Interviewer: The target is a SAM domain-containing protein from Euteleostomi, possibly just one domain of it: VAEVKEPCSLPMLSVDMENKENGSVGVKNSVENGRPPDPADWAVMDVVNYFRTAGFEEQANVFQEQEIDGKSLLLMTRNDVLTGLQLKLGPALKIYEYHVKPLQTKHLKNSSS

The starting nanobody, numbered sequentially along its chain, is: EVQLQASGGGLVQAGGSLRLSCAASRSISRSHRTGWYRQAPGKQRELVASIIAKLITEYPDSVKGRFAISRDNAENTVYLQMNSLKPEDTAVYYCNTKDADFNEFWGQGTQVTVSS

The predicted pose of the binder on its target:
Amino acid sequence: VAEVKEPCSLPMLSVDMENKENGSVGVKNSVENGRPPDPADWAVMDVVNYFRTAGFEEQANVFQEQEIDGKSLLLMTRNDVLTGLQLKLGPALKIYEYHVKPLQTKHLKNSSS
Amino acid sequence: EVQLQASGGGLVQAGGSLRLSCAASRSISRSHRTGWYRQAPGKQRELVASIIAKLITEYPDSVKGRFAISRDNAENTVYLQMNSLKPEDTAVYYCNTKDADFNEFWGQGTQVTVSS
Repeated sequence: VAEVKEPCSLPMLSVDMENKENGSVGVKNSVENGRPPDPADWAVMDVVNYFRTAGFEEQANVFQEQEIDGKSLLLMTRNDVLTGLQLKLGPALKIYEYHVKPLQTKHLKNSSS
Repeated sequence: EVQLQASGGGLVQAGGSLRLSCAASRSISRSHRTGWYRQAPGKQRELVASIIAKLITEYPDSVKGRFAISRDNAENTVYLQMNSLKPEDTAVYYCNTKDADFNEFWGQGTQVTVSS
């Protein structure tokens, strides 16, 4: 019952609902939750806010400290996340498996242009 | 397109130090993974150091504590400070950079020879 899509879909859906309040109707159709739909276009604060909204508020600070933007996020390896961010292993595993890896996969599927 | 020029190699006695430079023809940023690899005769090319983001670095155990990678964004240059050199560090050293679209660019090698 644990589908690979579920971690990726759930955070995106939650973030989408959170940002409707700030956006004008129809103005940001290509922008999800006030940030670009392609993670490659995320600024550092887009990355930080993504992880805060996903329930990693404490860990999101390290992404700001390291100035990780969307392009950096897409290039990070498992080892970068698990050991390079100096986070406790449990949260680091969840961040990688449920967020970083799915975002990288989403980008690769959409980068054919 | 990024073109990379590695320099700073040479002959040094064991225990000595060298600093390698990798100059890029275009801006390389925190959003690039830039690193150093080495290849000794008859061996596979192996990672020596990499850097991404502000200061996320990686080193194999064989060089950890002796080598340090650093970046100068103003000069589009990445450095490898190599201290406490050993004969087993003898190799051709290459720099490379990878962008967010996973395009990979390699520099020419620079020879490092450590005599006993």

Designer: Every structure and binding effect here is a computer prediction, not a measurement.

Interviewer: What does the nanobody mutation Glu58→Thr do? That CDR2 glutamate sits near the target's Asp80.

Designer: It comes out ahead in the prediction and becomes the reference, the design that subsequent variants build on and are compared with. Threonine only grazes the target's Asn79 and Asp80, so the gain may come from withdrawing a long acidic side chain from a like charge.

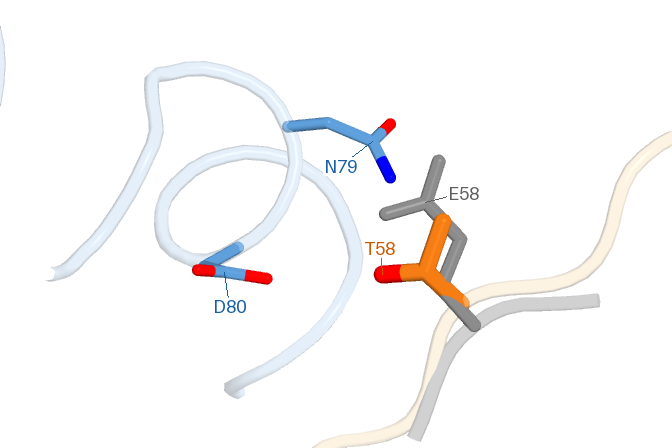
Glu58→Thr beside Asn79 and Asp80, with the old side chain gray, the new one orange and target residues blue. Here and below, any dashes link polar atoms that lie close in one sampled model; the text follows the consensus of the predictions, so the two can differ.

Interviewer: And Ile56→Val, also in CDR2? The isoleucine rests against the target's Gln66, Asp80, Gly84 and Leu85.

Designer: The prediction is about level, so the reference stays. Valine reaches the same residues, which suggests that isoleucine's extra carbon is dispensable.

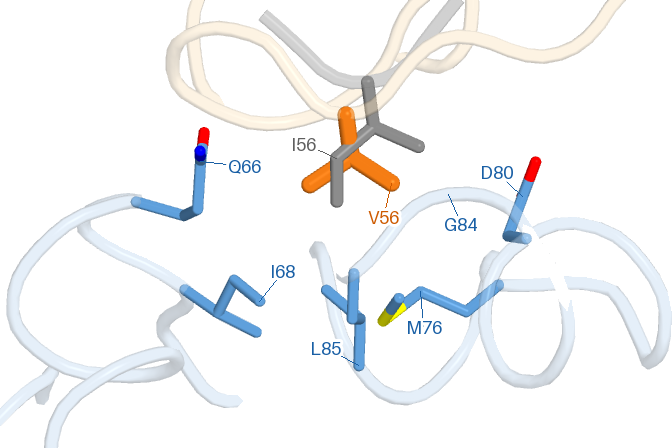
Ile56→Val among the target's Gln66, Asp80, Gly84 and Leu85.

Interviewer: What about Ser31→Tyr + Ile56→Asp + Ala100→Tyr? Ser31 in CDR1 hydrogen-bonds to the target's Asp69, both it and Ala100 in CDR3 touch the target's Lys71, and Ile56 lies by Asp80 and Leu85.

Designer: This variant falls far behind, with no reliable binding mode predicted. The tyrosines may crowd the surface around Lys71, and aspartate would bring negative charge to a partly oily site beside an acid. I can't separate those effects.

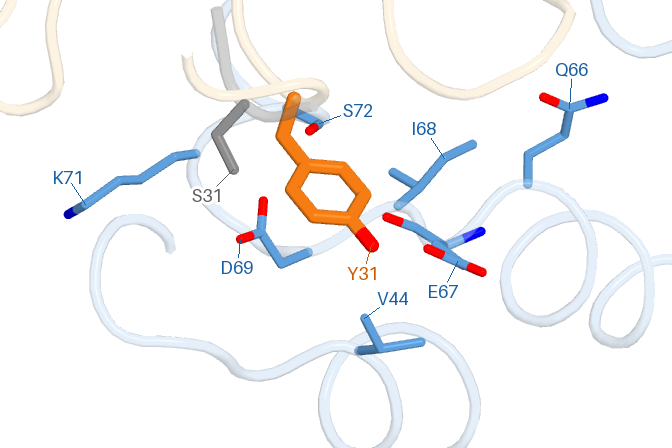
Ser31→Tyr near the target's Asp69 and Lys71, with the variant laid onto the earlier design's pose.

Interviewer: Arg33 in CDR1 forms a salt bridge with the target's Asp80 and a hydrogen bond to its Leu75 backbone. How does Arg33→Tyr fare?

Designer: It is predicted to destabilize the complex. Tyrosine merely brushes Leu75 and makes neither interaction. Neighboring CDR2 residues gain some contacts, but apparently too little to replace the charge pair and hydrogen bond.

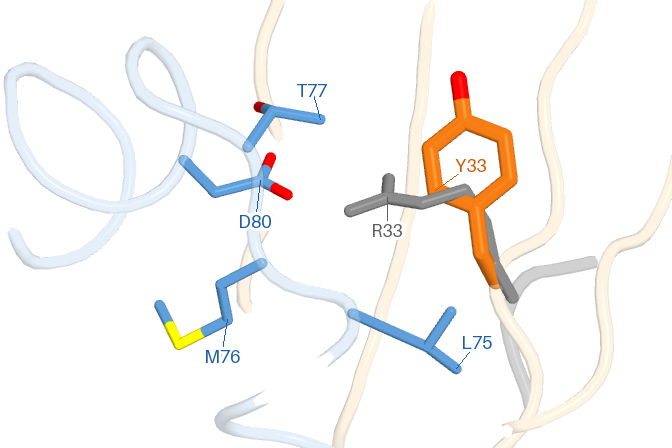
Arg33→Tyr near the target's Leu75 and Asp80.

Interviewer: Take His32→Arg + Arg33→Glu + Phe102→Val. His32 skims the target's Leu75, Phe102 in CDR3 leans on it, and Arg33 pairs with Asp80.

Designer: That comes out far behind in the prediction, and the nanobody finds no convincing placement. Reversing the charge facing Asp80 is a plausible cause, though losing the aromatic ring or adding arginine at 32 could contribute.

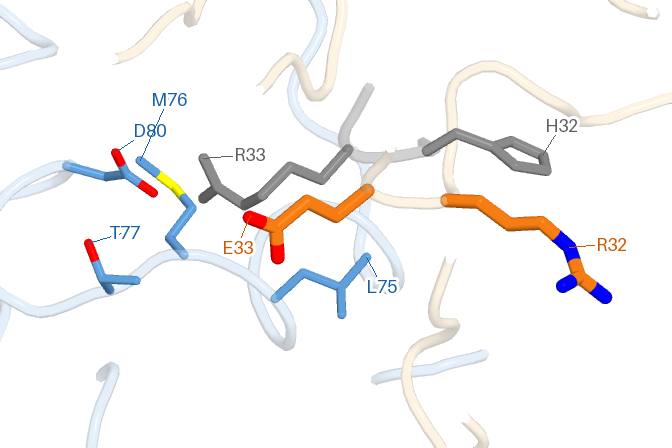
Arg33→Glu and His32→Arg near the target's Leu75 and Asp80.

Interviewer: And Arg33→Asn alone, again replacing the partner of the target's Asp80 and Leu75 backbone?

Designer: The prediction puts it behind the reference. Asparagine hydrogen-bonds to both partners, yet it is shorter and neutral. Together with the tyrosine result, that suggests the positive charge itself matters.

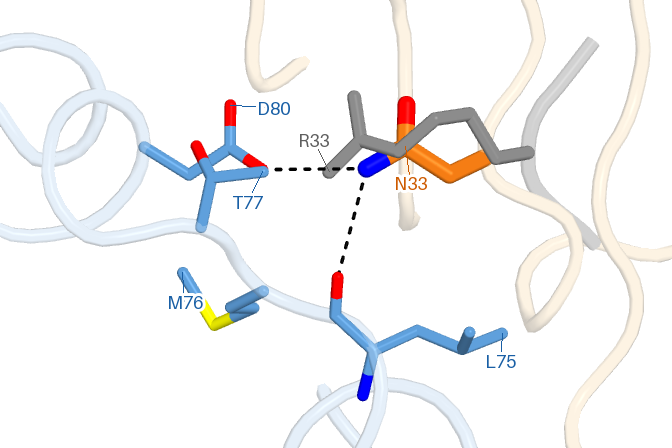
Arg33→Asn with the target's Leu75, Met76, Thr77 and Asp80.

Interviewer: What happens with Arg30→Phe + Ile52→Val + Phe102→His? Arg30 in CDR1 has a salt bridge to the target's Glu67 and a backbone hydrogen bond to Ser72. Ile52 in CDR2 and Phe102 both touch Leu75.

Designer: They are predicted to destabilize the complex greatly. Phe30 makes no lasting contact, and Ser31 loses its bond to the target's Asp69. Val52 meets Ser72 and Met76 instead of Leu75, while His102 meets Leu108. Weaker polar anchoring and less cover for Leu75 probably both count.

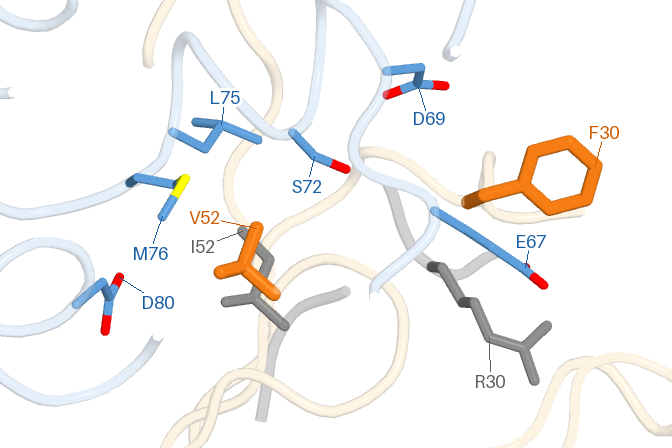
Ile52→Val and Arg30→Phe with the target's Glu67, Ser72, Leu75 and Met76.

Interviewer: How about Ser31→Tyr + Ile56→His + Asp99→Trp? Ser31 bonds to the target's Asp69, Ile56 nestles by Gly84 and Leu85, and Asp99 in CDR3 hardly reaches Leu75.

Designer: Far behind in the prediction, without a trustworthy docked structure. All three side chains grow, so crowding is plausible. Both variants with Tyr31 fare badly, but both also put a polar residue at 56, leaving the cause open.

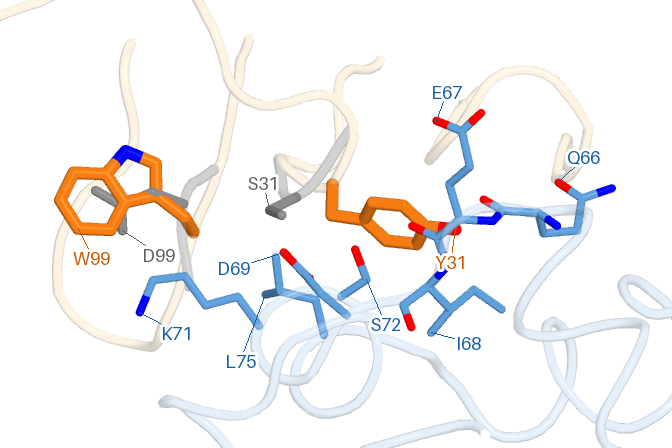
Ser31→Tyr and Asp99→Trp near the target's Asp69, Lys71 and Leu75, with the variant laid onto the earlier design's pose.

Interviewer: Consider Ile56→Val + Lys98→Arg + Phe102→Tyr. Ile56 touches the target's Gln66, Asp80, Gly84 and Leu85, while Lys98 in CDR3 and Phe102 lie against Leu75.

Designer: Predicted stability is essentially unchanged, and the reference stands. Val56 keeps most of those contacts, and Arg98 stays on Leu75. Tyr102 touches Leu75 and Leu108 and hydrogen-bonds to the target's Leu74 backbone, but that bond brings no net gain in this combination.

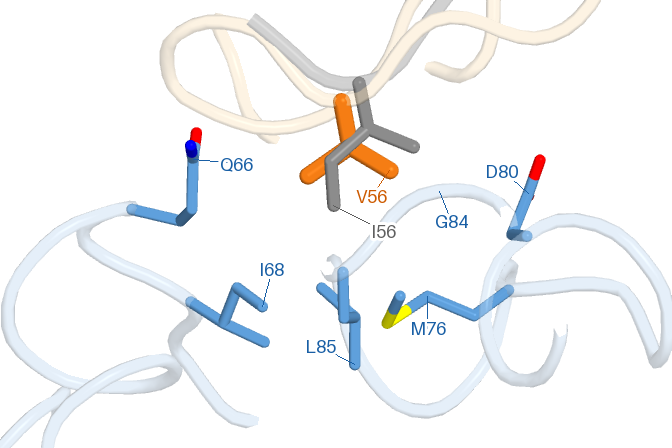
Ile56→Val beside the target's Gln66, Gly84 and Leu85.

Interviewer: What does Ala100→Ser do, where the alanine touches the target's Lys71?

Designer: It comes out about even in the prediction and isn't kept. Serine touches Lys71 and Leu75 but forms no hydrogen bond, so either small side chain seems to serve.

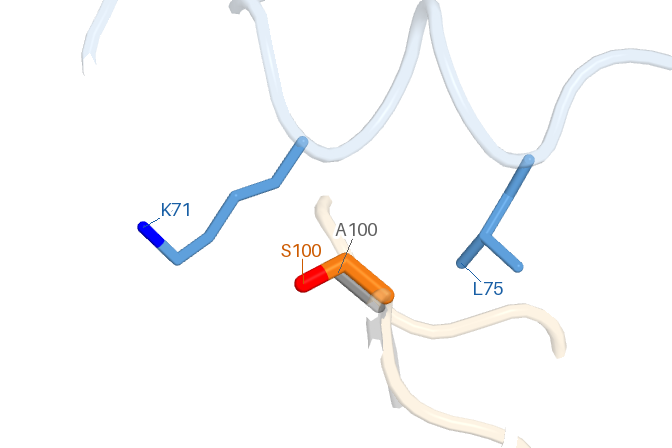
Ala100→Ser beside the target's Lys71 and Leu75.

Interviewer: And Ser31→Ala + Arg33→Ala + Thr58→Asp? Ser31 bonds to the target's Asp69, Arg33 to Asp80 and the Leu75 backbone, and Thr58 grazes Asn79 and Asp80.

Designer: A large destabilization is predicted. The alanines keep only nonpolar contact, faint in the case of Ala31, and Asp58 sits near the target's Asp80. Stripping CDR1 of these polar links is a likely cost, though no mutation is isolated.

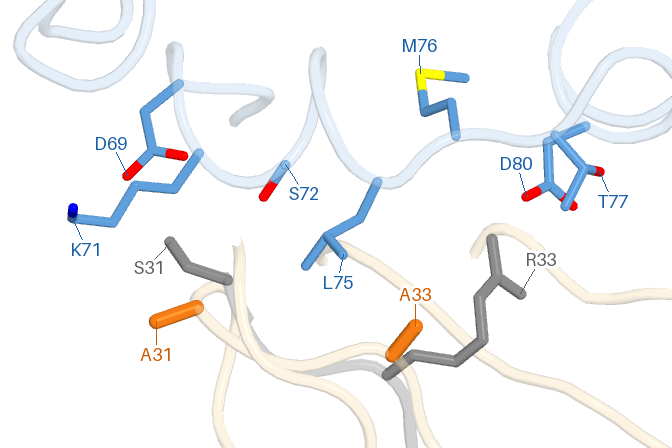
Ser31→Ala and Arg33→Ala near the target's Asp69, Leu75 and Asp80.

Interviewer: Leu55 in CDR2 makes a backbone hydrogen bond to the target's Gln66. What about Leu55→Ile?

Designer: It lands behind in the prediction. The hydrogen bond persists, so the contacts don't explain the loss. Branching close to the backbone might suit this loop poorly.

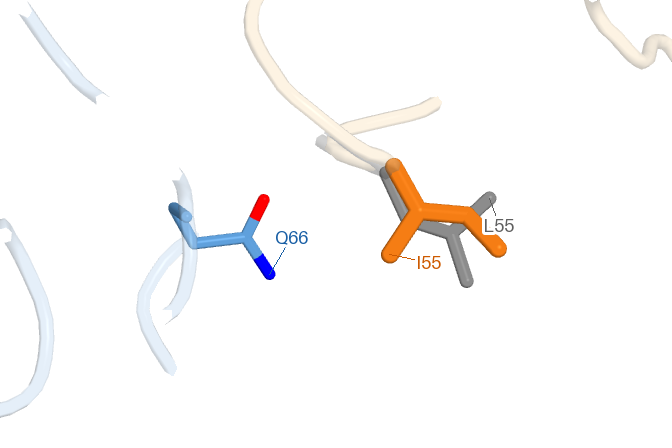
Leu55→Ile beside the target's Gln66.

Interviewer: Take Ile52→Leu + Leu55→Ala + Thr58→Asp. Ile52 touches the target's Leu75, Leu55 has its backbone bond to Gln66, and Thr58 lies at the edge of Asn79 and Asp80.

Designer: Together they are predicted to stabilize the complex, making this the new reference. Leu52 spreads over Ser72, Leu75 and Met76, and Ala55 retains the backbone bond. Asp58 hydrogen-bonds to Asn79 despite the nearby Asp80, so an acid at 58 can be tolerated. Broader nonpolar contact at 52 may help, but the credit belongs to the set.

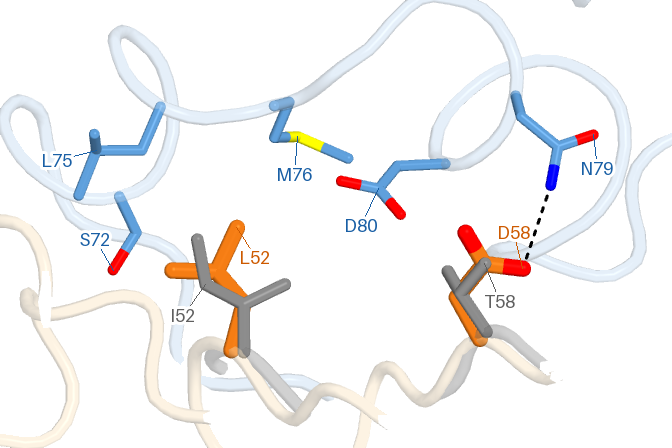
Ile52→Leu and Thr58→Asp with the target's Ser72, Leu75, Met76, Asn79 and Asp80.

Interviewer: What follows from Ala53→Thr + Lys54→Tyr + Phe102→Tyr? In CDR2, Ala53 lightly touches the target's Gln66, Glu67, Ile68 and Ser72, and Lys54 lies against Gln66, bonding backbone to backbone. Phe102 now rests on Leu108.

Designer: The variant comes out far behind, with no dependable arrangement predicted. Since Tyr102 was tolerated earlier, I suspect the CDR2 mutations, which add bulk where the chains approach closely and remove a positive charge near Glu67.

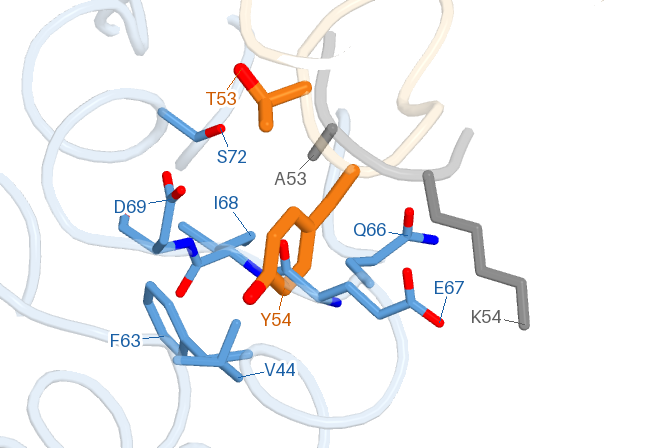
Lys54→Tyr and Ala53→Thr near the target's Gln66, Glu67 and Ile68, with the variant laid onto the earlier design's pose.

Interviewer: And His32→Glu + Ile56→Val + Phe102→Tyr? His32 skims the target's Leu75, Ile56 touches Gln66, Ile68, Asp80 and Leu85, and Phe102 meets Leu108.

Designer: This one comes out ahead in the prediction and takes over as the reference. Glu32 still only skims Leu75. Val56 gains Gly84 and a backbone bond to Gln66, and Tyr102 bonds to the Leu74 backbone while covering Leu75 and Leu108. Asp58 loses its bond to Asn79. The new bonds may help, but Val56 and Tyr102 also appeared in a level variant, so Glu32 or the revised CDR2 could matter.

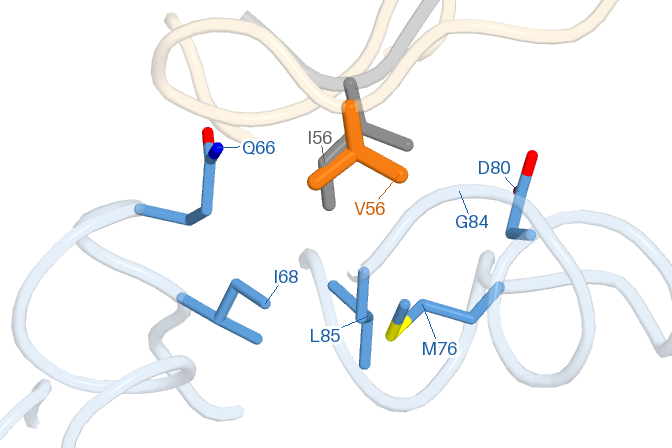
Ile56→Val with the target's Gln66, Ile68, Asp80, Gly84 and Leu85.

Interviewer: How does Arg33→Asn + Ala53→Thr + Asp58→Tyr fare? Arg33 pairs with the target's Asp80, Ala53 touches Ile68, and Asp58 sits near Asp80.

Designer: It is predicted to destabilize the complex severely. Asn33 just rests on Leu75, Thr53 keeps Ile68 and bonds to the Gln66 backbone, and Tyr58 lies against Asn79. The lost salt bridge probably explains part of it, since Asn33 alone also fell behind.

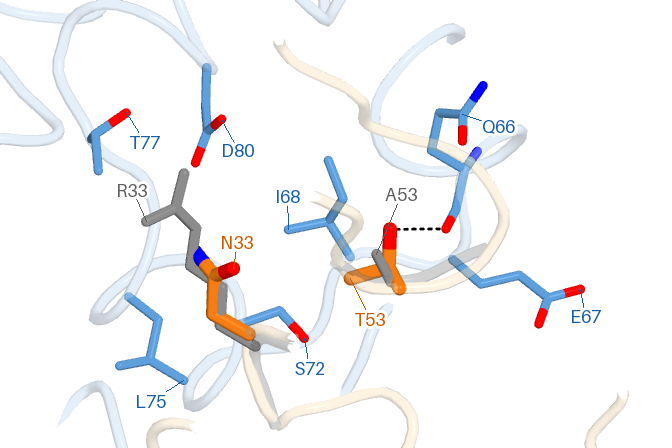
Ala53→Thr and Arg33→Asn with the target's Gln66, Ile68, Leu75 and Asp80.

Interviewer: What about Ser31→Asp + Val56→Ile + Tyr102→Asn? Ser31 bonds to the target's Asp69, Val56 sits by Gln66, Asp80, Gly84 and Leu85, and Tyr102 engages Leu74, Leu75 and Leu108.

Designer: It trails the reference in the prediction. Asp31 faces the like charge of Asp69, and Asn102 has no persistent contact. Ile56 keeps the Gln66 backbone bond and trades Gly84 for Ile68. Isoleucine and valine were about equal earlier, so the other two mutations are likelier causes.

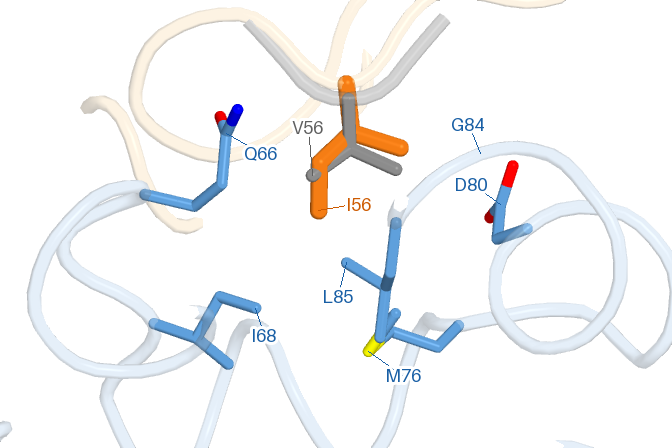
Val56→Ile among the target's Gln66, Ile68, Asp80, Gly84 and Leu85.

Interviewer: Which design is best overall?

Designer: The one carrying His32→Glu + Ile52→Leu + Leu55→Ala + Ile56→Val + Glu58→Asp + Phe102→Tyr. It comes out far ahead of the start in the prediction, with a confidently modelled interface.

Its sequence is: EVQLQASGGGLVQAGGSLRLSCAASRSISRSERTGWYRQAPGKQRELVASILAKAVTDYPDSVKGRFAISRDNAENTVYLQMNSLKPEDTAVYYCNTKDADYNEFWGQGTQVTVSS

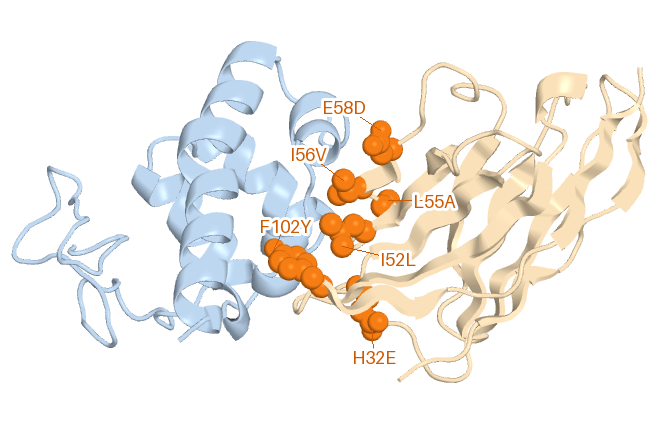
The final complex, with the target pale blue, the binder pale orange and side chains that differ from the start as orange spheres.

Interviewer: What does this target want from a binder?

Designer: The predictions favor polar partners for its acids: most clearly binder Arg33 opposite Asp80, along with Arg30 at Glu67 and Ser31 at Asp69. They favor a CDR2 whose backbone bonds to the target's Gln66 through positions 54 to 56, with alanine at 53 and 55, lysine at 54, and valine or isoleucine at 56 against Leu85.

The target's nonpolar patch of Leu75, Met76 and Leu108 is covered by binder Leu52, Lys98 and an aromatic at 102, where tyrosine also reaches the Leu74 backbone. Position 100 accepts alanine or serine, and 58 accommodates threonine or aspartate.

The predictions argue against replacing Arg33 or putting isoleucine at 55. Less certainly, because the evidence comes from combined mutations, they disfavor bulk or negative charge at 31, larger residues at 53 and 54, polar side chains at 56, and giving up the ring at 102.